# Side-chain replacements in a minibinder against a Pyricularia AA1-like protein

A methionine on a β-strand anchored the site, with leucine and valine to one side and charged residues to the other. It belonged to the target, an AA1-like domain-containing protein from Pyricularia. All structures and binding outcomes here were computed predictions, and none was measured.

Target sequence: MWRISTLLQAILCLQAHAAVTQPEQPLIAFNVMNLTAKAETLSHRVEYNFLVRTTHSGPMVQCNSLQTNLNESLSNVSMTSCDPNSGLSFSWRQFNDGHAELMLLRKMSDTLPVRDVGIHTISSDEIGEVASGTQFEHQAYLGPSNFTVPVVRVY

Starting binder, 92 residues: SEEEEREREKEEMLDRYRDLIKEVYEMELKEAKKKGKSDDDIKNIEKTSKMFAKNVLKYVDREYGGGDDDDEDDDEYDKIVDEFFRRIIRRQ

Predicted structure:
Amino acid sequence: MWRISTLLQAILCLQAHAAVTQPEQPLIAFNVMNLTAKAETLSHRVEYNFLVRTTHSGPMVQCNSLQTNLNESLSNVSMTSCDPNSGLSFSWRQFNDGHAELMLLRKMSDTLPVRDVGIHTISSDEIGEVASGTQFEHQAYLGPSNFTVPVVRVY
Amino acid sequence: SEEEEREREKEEMLDRYRDLIKEVYEMELKEAKKKGKSDDDIKNIEKTSKMFAKNVLKYVDREYGGGDDDDEDDDEYDKIVDEFFRRIIRRQ
Repeated sequence: MWRISTLLQAILCLQAHAAVTQPEQPLIAFNVMNLTAKAETLSHRVEYNFLVRTTHSGPMVQCNSLQTNLNESLSNVSMTSCDPNSGLSFSWRQFNDGHAELMLLRKMSDTLPVRDVGIHTISSDEIGEVASGTQFEHQAYLGPSNFTVPVVRVY
Repeated sequence: SEEEEREREKEEMLDRYRDLIKEVYEMELKEAKKKGKSDDDIKNIEKTSKMFAKNVLKYVDREYGGGDDDDEDDDEYDKIVDEFFRRIIRRQ
């Protein structure tokens, strides 16, 4: 509950608009760390790697995918499980305008329909081509390696 | 207008969630078959996926201007979800 009174005299250091934000923060967020995504030229491999933590006290979960793509570009990754028994999975989707979308999903139980869903948009300028010479060009993720993804719990 | 923009945003979000629902269902089926899960386990995957889809519809309606009296419309959500999964399964 936020109360505004005669604090216009502005004496409360904790003016405390701080109390206002408490219920607005997600209880669960996906914390993505060490994200790499790259398409390698000569091997025709596209590799995705990152770590995810869903709570401050939760374990870090490894998520990865290794795909084959002859086009030397980042490719779609259909929803795939992270570490076994983690309940976490992800997908990566490329769009025609050059942006991409990382989706994260957490299942709490095999018998309940509750899911945590996070959708993170990757702008087109965070994906680029990296040349290592005239014969080795590949597409890679160039944005921040660490970020948070707000979670919607669907129940 | 603002109403047209809200409807467009709702439709875009529904499209993303439809793709998510389909991919999750297909992933769980693939993993269950790989592990040799029973026919009952496979039926449970469909059941929980339909419940997830229903919960998504309720969420989107709540967020994008639907009313909150959806208890009266629970059967309507079931019809929408059943039709959606019929299309997914028949395309398989």

That methionine, M103, formed a hydrophobic patch with target M79, L105 and V117. Binder helix 1 covered it with L20, V24 and M27, flanked by salt bridges, while helix 2 lay against target P113 and the C-terminal residues. Each mutant was built on and compared with the baseline, the best design up to that point.

## 1. R16K, Y17E and M51F

Predicted affinity was far lower than the baseline's. Binder R16 had formed a salt bridge with target E101 and rested on M103, while binder Y17 had grazed target V117 and binder M51 had covered target P113. The mutant could not be placed reliably, so no contacts explained the loss.

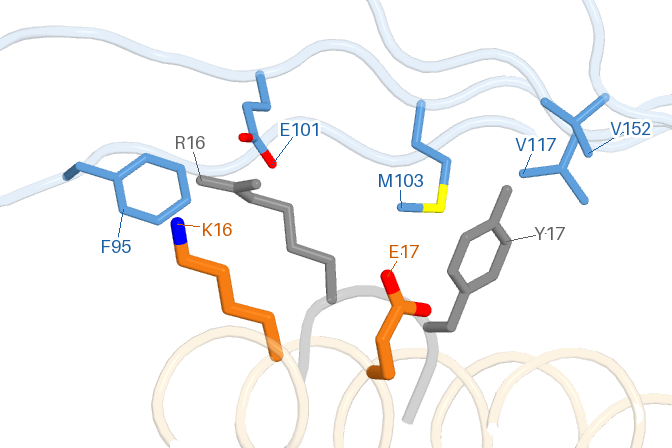
R16K and Y17E, with old side chains in gray, new ones in orange and target F95, E101, M103, V117 and V152 in blue. Throughout, dashed lines are the polar contacts of just the one model drawn; a bond that most other predictions lack is treated as absent in the text.

## 2. R16D, E28D and N55S

With these replacements, the target was expected to be held far more weakly. Binder D16 put a negative charge beside target E101, where arginine had supplied a positive one. The shorter D28 kept the salt bridge to target K107 but lost R115, while S55 hydrogen-bonded to the backbone of target Y155. Repulsion and lost charge pairing plausibly both contributed.

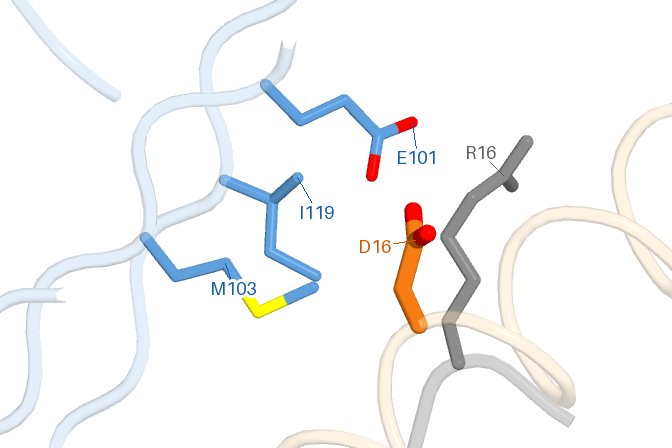
R16D beside target E101, M103 and I119.

## 3. L20Y, E23Q and M51W

The computed consequence was greatly weakened binding. Binder L20 had lain on target M103 and V117; tyrosine kept M103 but traded V117 for I119 and a hydrogen bond to E101. Binder W51 moved from target P113 to V154 and Y155, whereas Q23 reproduced the glutamate's contacts. The binder shifted, perhaps to accommodate the larger rings.

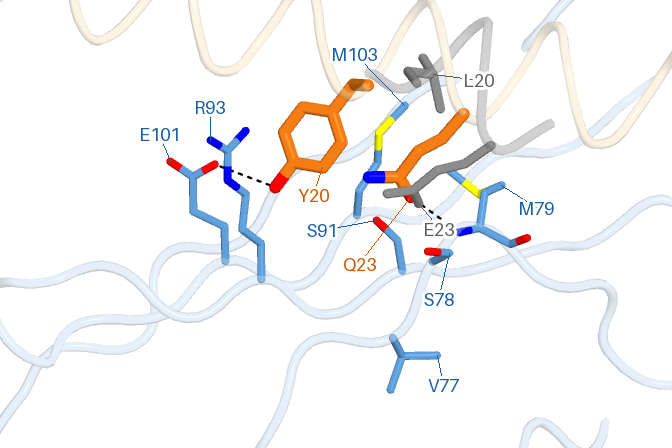
L20Y and E23Q with target S78, M79, E101 and M103.

## 4. E23Q, F52N and N55I

Set against the baseline, this mutant was a far weaker predicted binder, with no dependable bound arrangement. Binder F52 had spanned target R115, V117 and V154, and binder N55 had leaned on target Y155. A small amide probably substituted poorly for the ring, although the three replacements could not be separated.

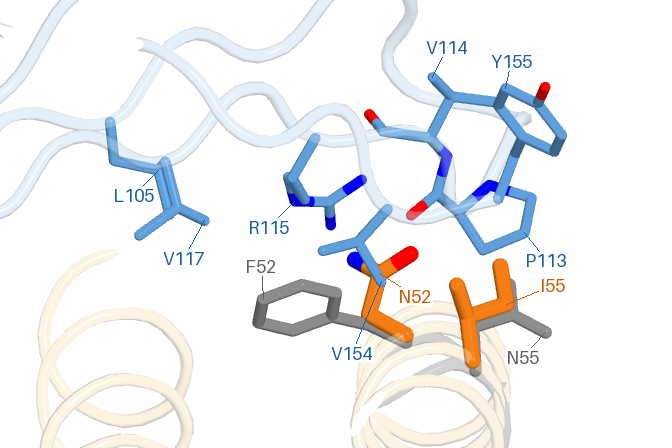
F52N and N55I, laid onto the earlier design's pose, near target R115, V117, V154 and Y155.

## 5. D19Y and E31Q

Modelled affinity increased, and this mutant became the baseline. Binder D19 had formed a salt bridge with target R93; tyrosine instead lay against both R93 and M103. An aromatic ring suits arginine's flat face and methionine's flexible chain, so it may have extended the buried patch. Binder Q31 preserved the hydrogen bond to target S81, and binder T48 lost touch with target T111. Neither replacement was tested alone.

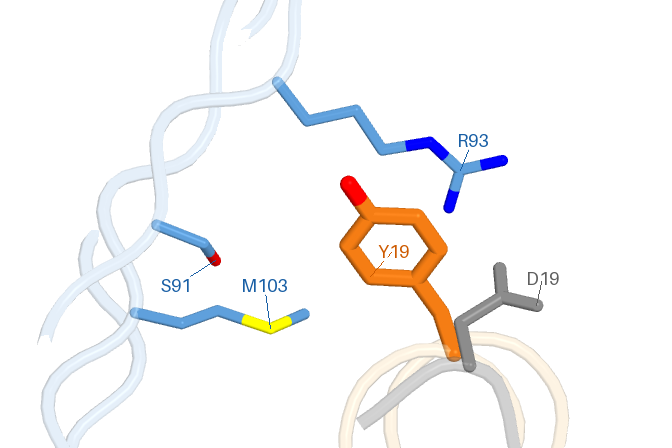
D19Y beside target S91, R93 and M103.

## 6. R16L, Q31R and F52L

Predicted binding worsened sharply. In the baseline, binder R16 paired with target E101, binder Q31 bonded to target S81, and binder F52 reached target L105, R115, V117 and V154. Leucine offered neither arginine's charge nor phenylalanine's breadth, but without a credible complex the cause remained uncertain.

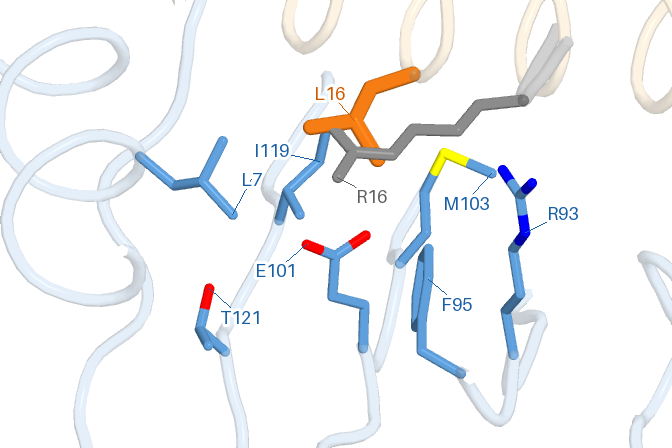
R16L among target R93, F95, E101, M103 and I119.

## 7. F52Y and V56Q

Computed affinity fell far below the baseline's. Binder Y52 gave up target L105, R115 and V117, touching only V154 and Y155. Binder Q56 stayed on target V154 and added a hydrogen bond to the Y155 backbone. The binder moved, gaining a salt bridge from D15 to target R93 but losing contacts made by its Y17, L20 and M51. The added polar groups may have been costly to bury.

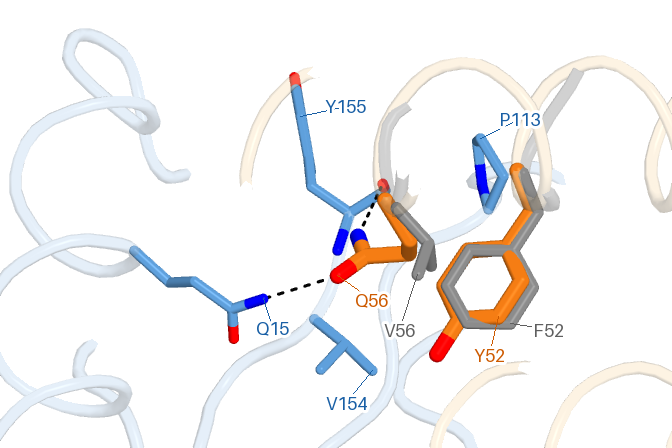
F52Y and V56Q, with the old binder laid onto the new pose, near target P113, V154 and Y155.

## 8. R16Y and L20F

This pair was predicted to loosen the hold on the target greatly. Binder Y16 lay against target R93, F95, E101 and M103 without the former salt bridge, and F20 added target M79 to leucine's partners. However, the binder repositioned, parting its Y17 from target V117 and its Y19 from target M103. The rings seemed to gain contacts at their neighbours' expense.

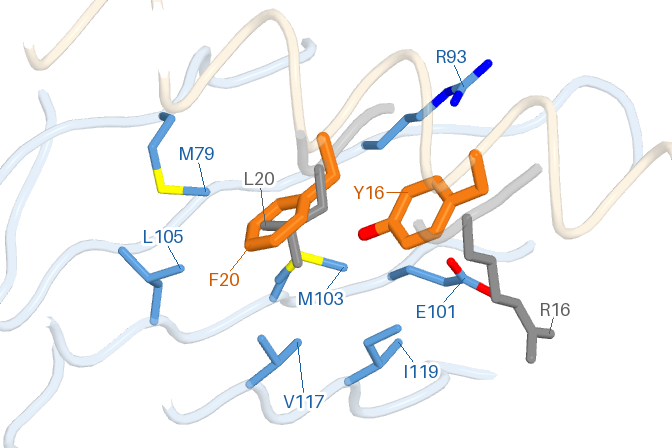
R16Y and L20F with target M79, R93, E101, M103, L105 and V117.

## 9. M27S, T48L and N55F

The modelled result was much weaker binding. Binder M27 had stretched across target M79, T80 and S89, whereas serine reached only M79. Binder L48 spread from target P113 onto T111 and L112, and F55 gained target P113 and V154 but lost the hydrogen bond to the Y155 backbone. The extra packing along helix 2 apparently did not offset the losses.

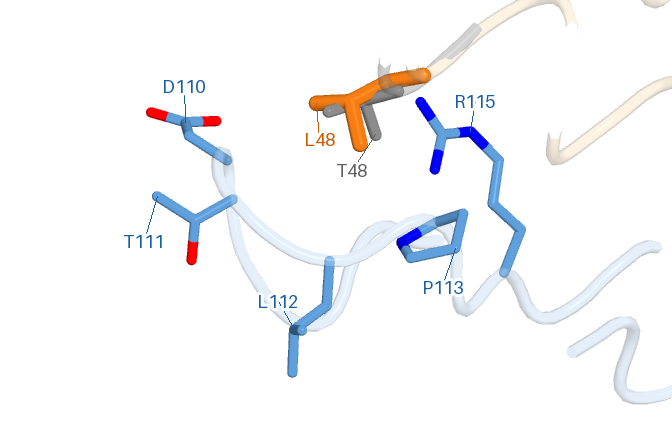
T48L beside target T111, L112 and P113.

## 10. R16N and L29V

This mutant was predicted to be a roughly equivalent binder, and the baseline was kept. Binder N16 exchanged the salt bridge to target E101 for a hydrogen bond, retaining M103 but losing I119. Binder position 29 made no lasting contact either way. A neutral polar partner for target E101 therefore appeared sufficient.

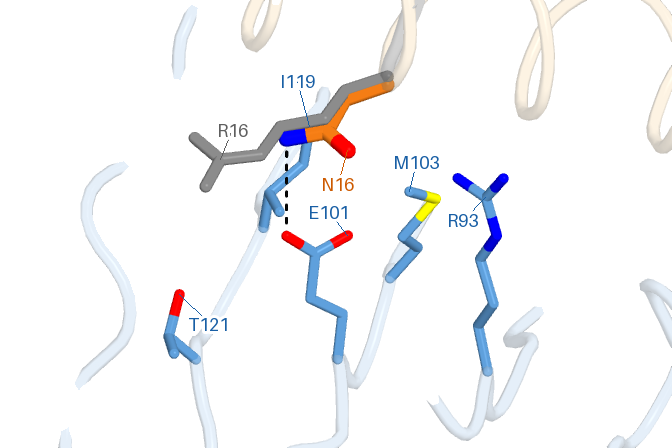
R16N near target E101, M103 and I119.

## 11. Y19Q, M27V and Q31T

Expected affinity decreased steeply, and no trustworthy placement emerged. The replacements removed the ring lying on target R93 and M103, shortened the side chain spanning target M79, T80 and S89, and altered the partner of target S81. Which mattered most was unresolved.

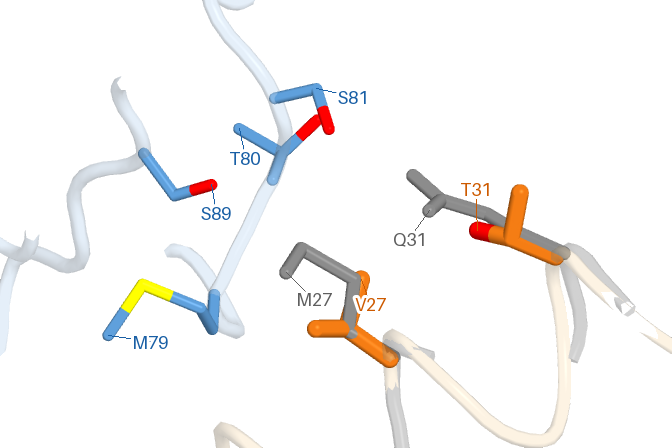
M27V and Q31T, laid onto the earlier design's pose, with target M79, T80, S81 and S89.

## 12. L20V, M27V and E28D

Computed binding became much worse. Binder V20 kept target M103 but fell short of L105 and V117, and V27 only brushed target M79 and S81. The binder shifted, and its F52 left target L105. Because D28 retained the salt bridges to target K107 and R115, thinner hydrophobic coverage seemed the likelier cause.

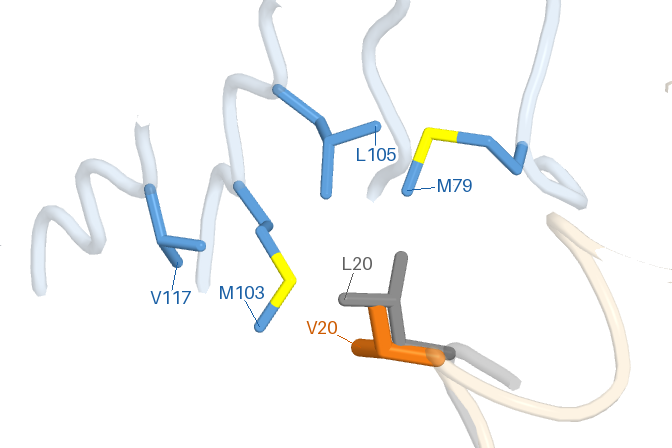
L20V facing target M79, M103, L105 and V117.

## 13. L20I, T48I and N55G

Predicted affinity was similar, so the baseline stood. Binder I20 held target M103 and L105 while swapping V117 for M79, and I48 added target T111 and L112 to P113. Binder G55 lost the hydrogen bond to target Y155 and scarcely reached the surface. Either each replacement was tolerated, or gains and losses cancelled.

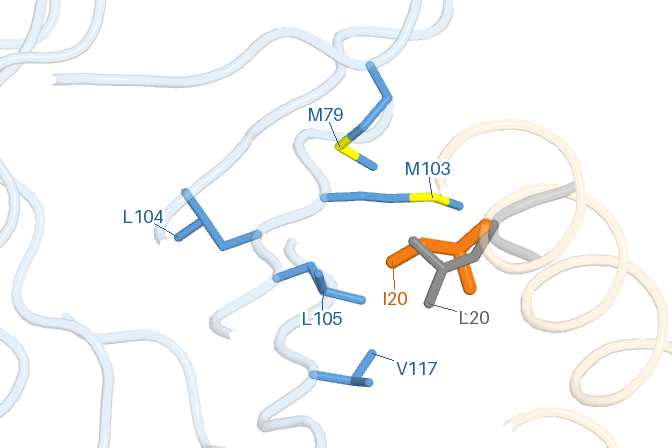
L20I against target M79, M103, L105 and V117.

## 14. Y19D, Q31E and F85M

The target was expected to be held more weakly. Binder D19 regained its salt bridge to target R93 but gave up the ring's packing, and binder F52 lost target L105. Binder E31 still bonded to target S81, and position 85 in helix 3 had no sustained contact. The reversal supported keeping Y19 and Q31, though F85M might also have affected the binder's fold.

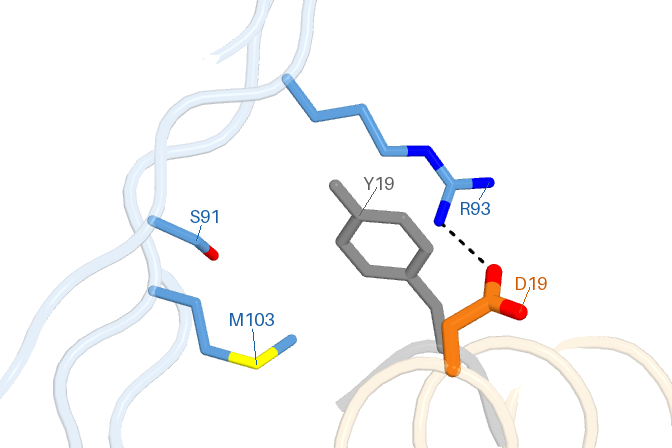
Y19D next to target S91, R93 and M103.

## 15. T48I, V56S and D69G

The predicted consequence was strengthened binding, and all three replacements were carried forward. Binder I48 sat on target P113 as threonine had, offering the proline ring a wholly nonpolar surface. Binder S56 largely withdrew from target V154, and loop position 69 made no persistent contact before or after. The contacts did not clearly explain the gain.

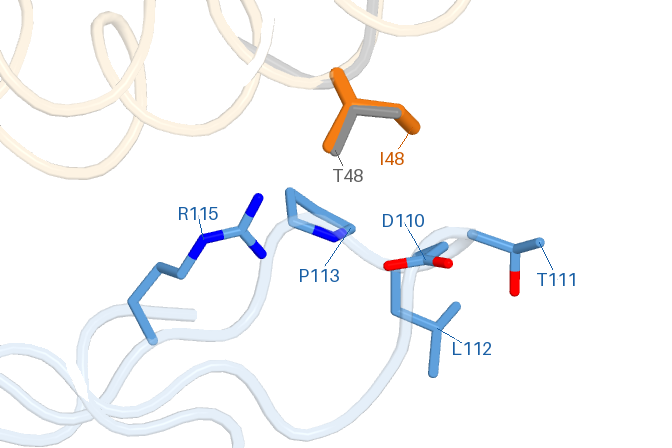
T48I near target T111, L112, P113 and R115.

## What the target favored

Mutant 15 was the best design overall. It carried D19Y, E31Q, T48I, V56S and D69G, had a confidently modelled interface, and was predicted to bind better than the start.

Final sequence: SEEEEREREKEEMLDRYRYLIKEVYEMELKQAKKKGKSDDDIKNIEKISKMFAKNSLKYVDREYGGGDGDDEDDDEYDKIVDEFFRRIIRRQ

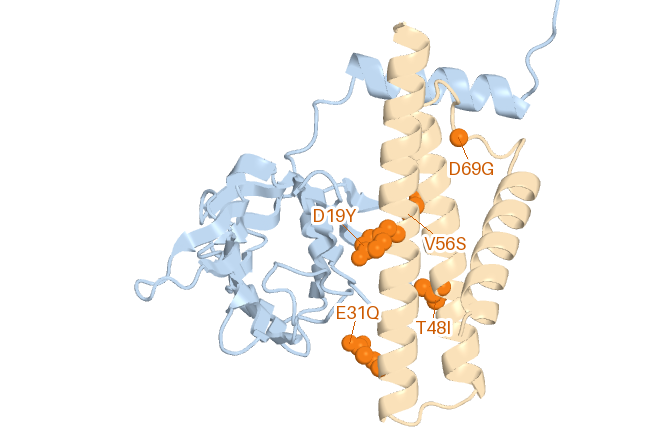
The final complex, with the target in pale blue, the binder in pale orange and side chains that differ from the start as orange spheres.

The predictions favored a hydrophobic centre of binder L20, V24, M27 and F52 over target M79, M103, L105 and V117. Position 20 suited leucine or isoleucine, position 27 a long methionine, and position 52 phenylalanine. Around them, the favored binder placed Y19 on target R93 and M103, I48 and M51 on target P113, and Y59 on target V152.

At the polar rim, the predictions favored arginine or asparagine at binder position 16 for target E101, glutamate at 28 for target K107 and R115, and hydrogen bonds from binder E23 and Q31 to the target's M79 backbone and S81, respectively.

They argued against an acid facing target E101, aromatic rings or valine at binder position 20, short side chains at 27, and asparagine, leucine or tyrosine at 52. Every mutant combined replacements, so these preferences for individual positions remained inferences.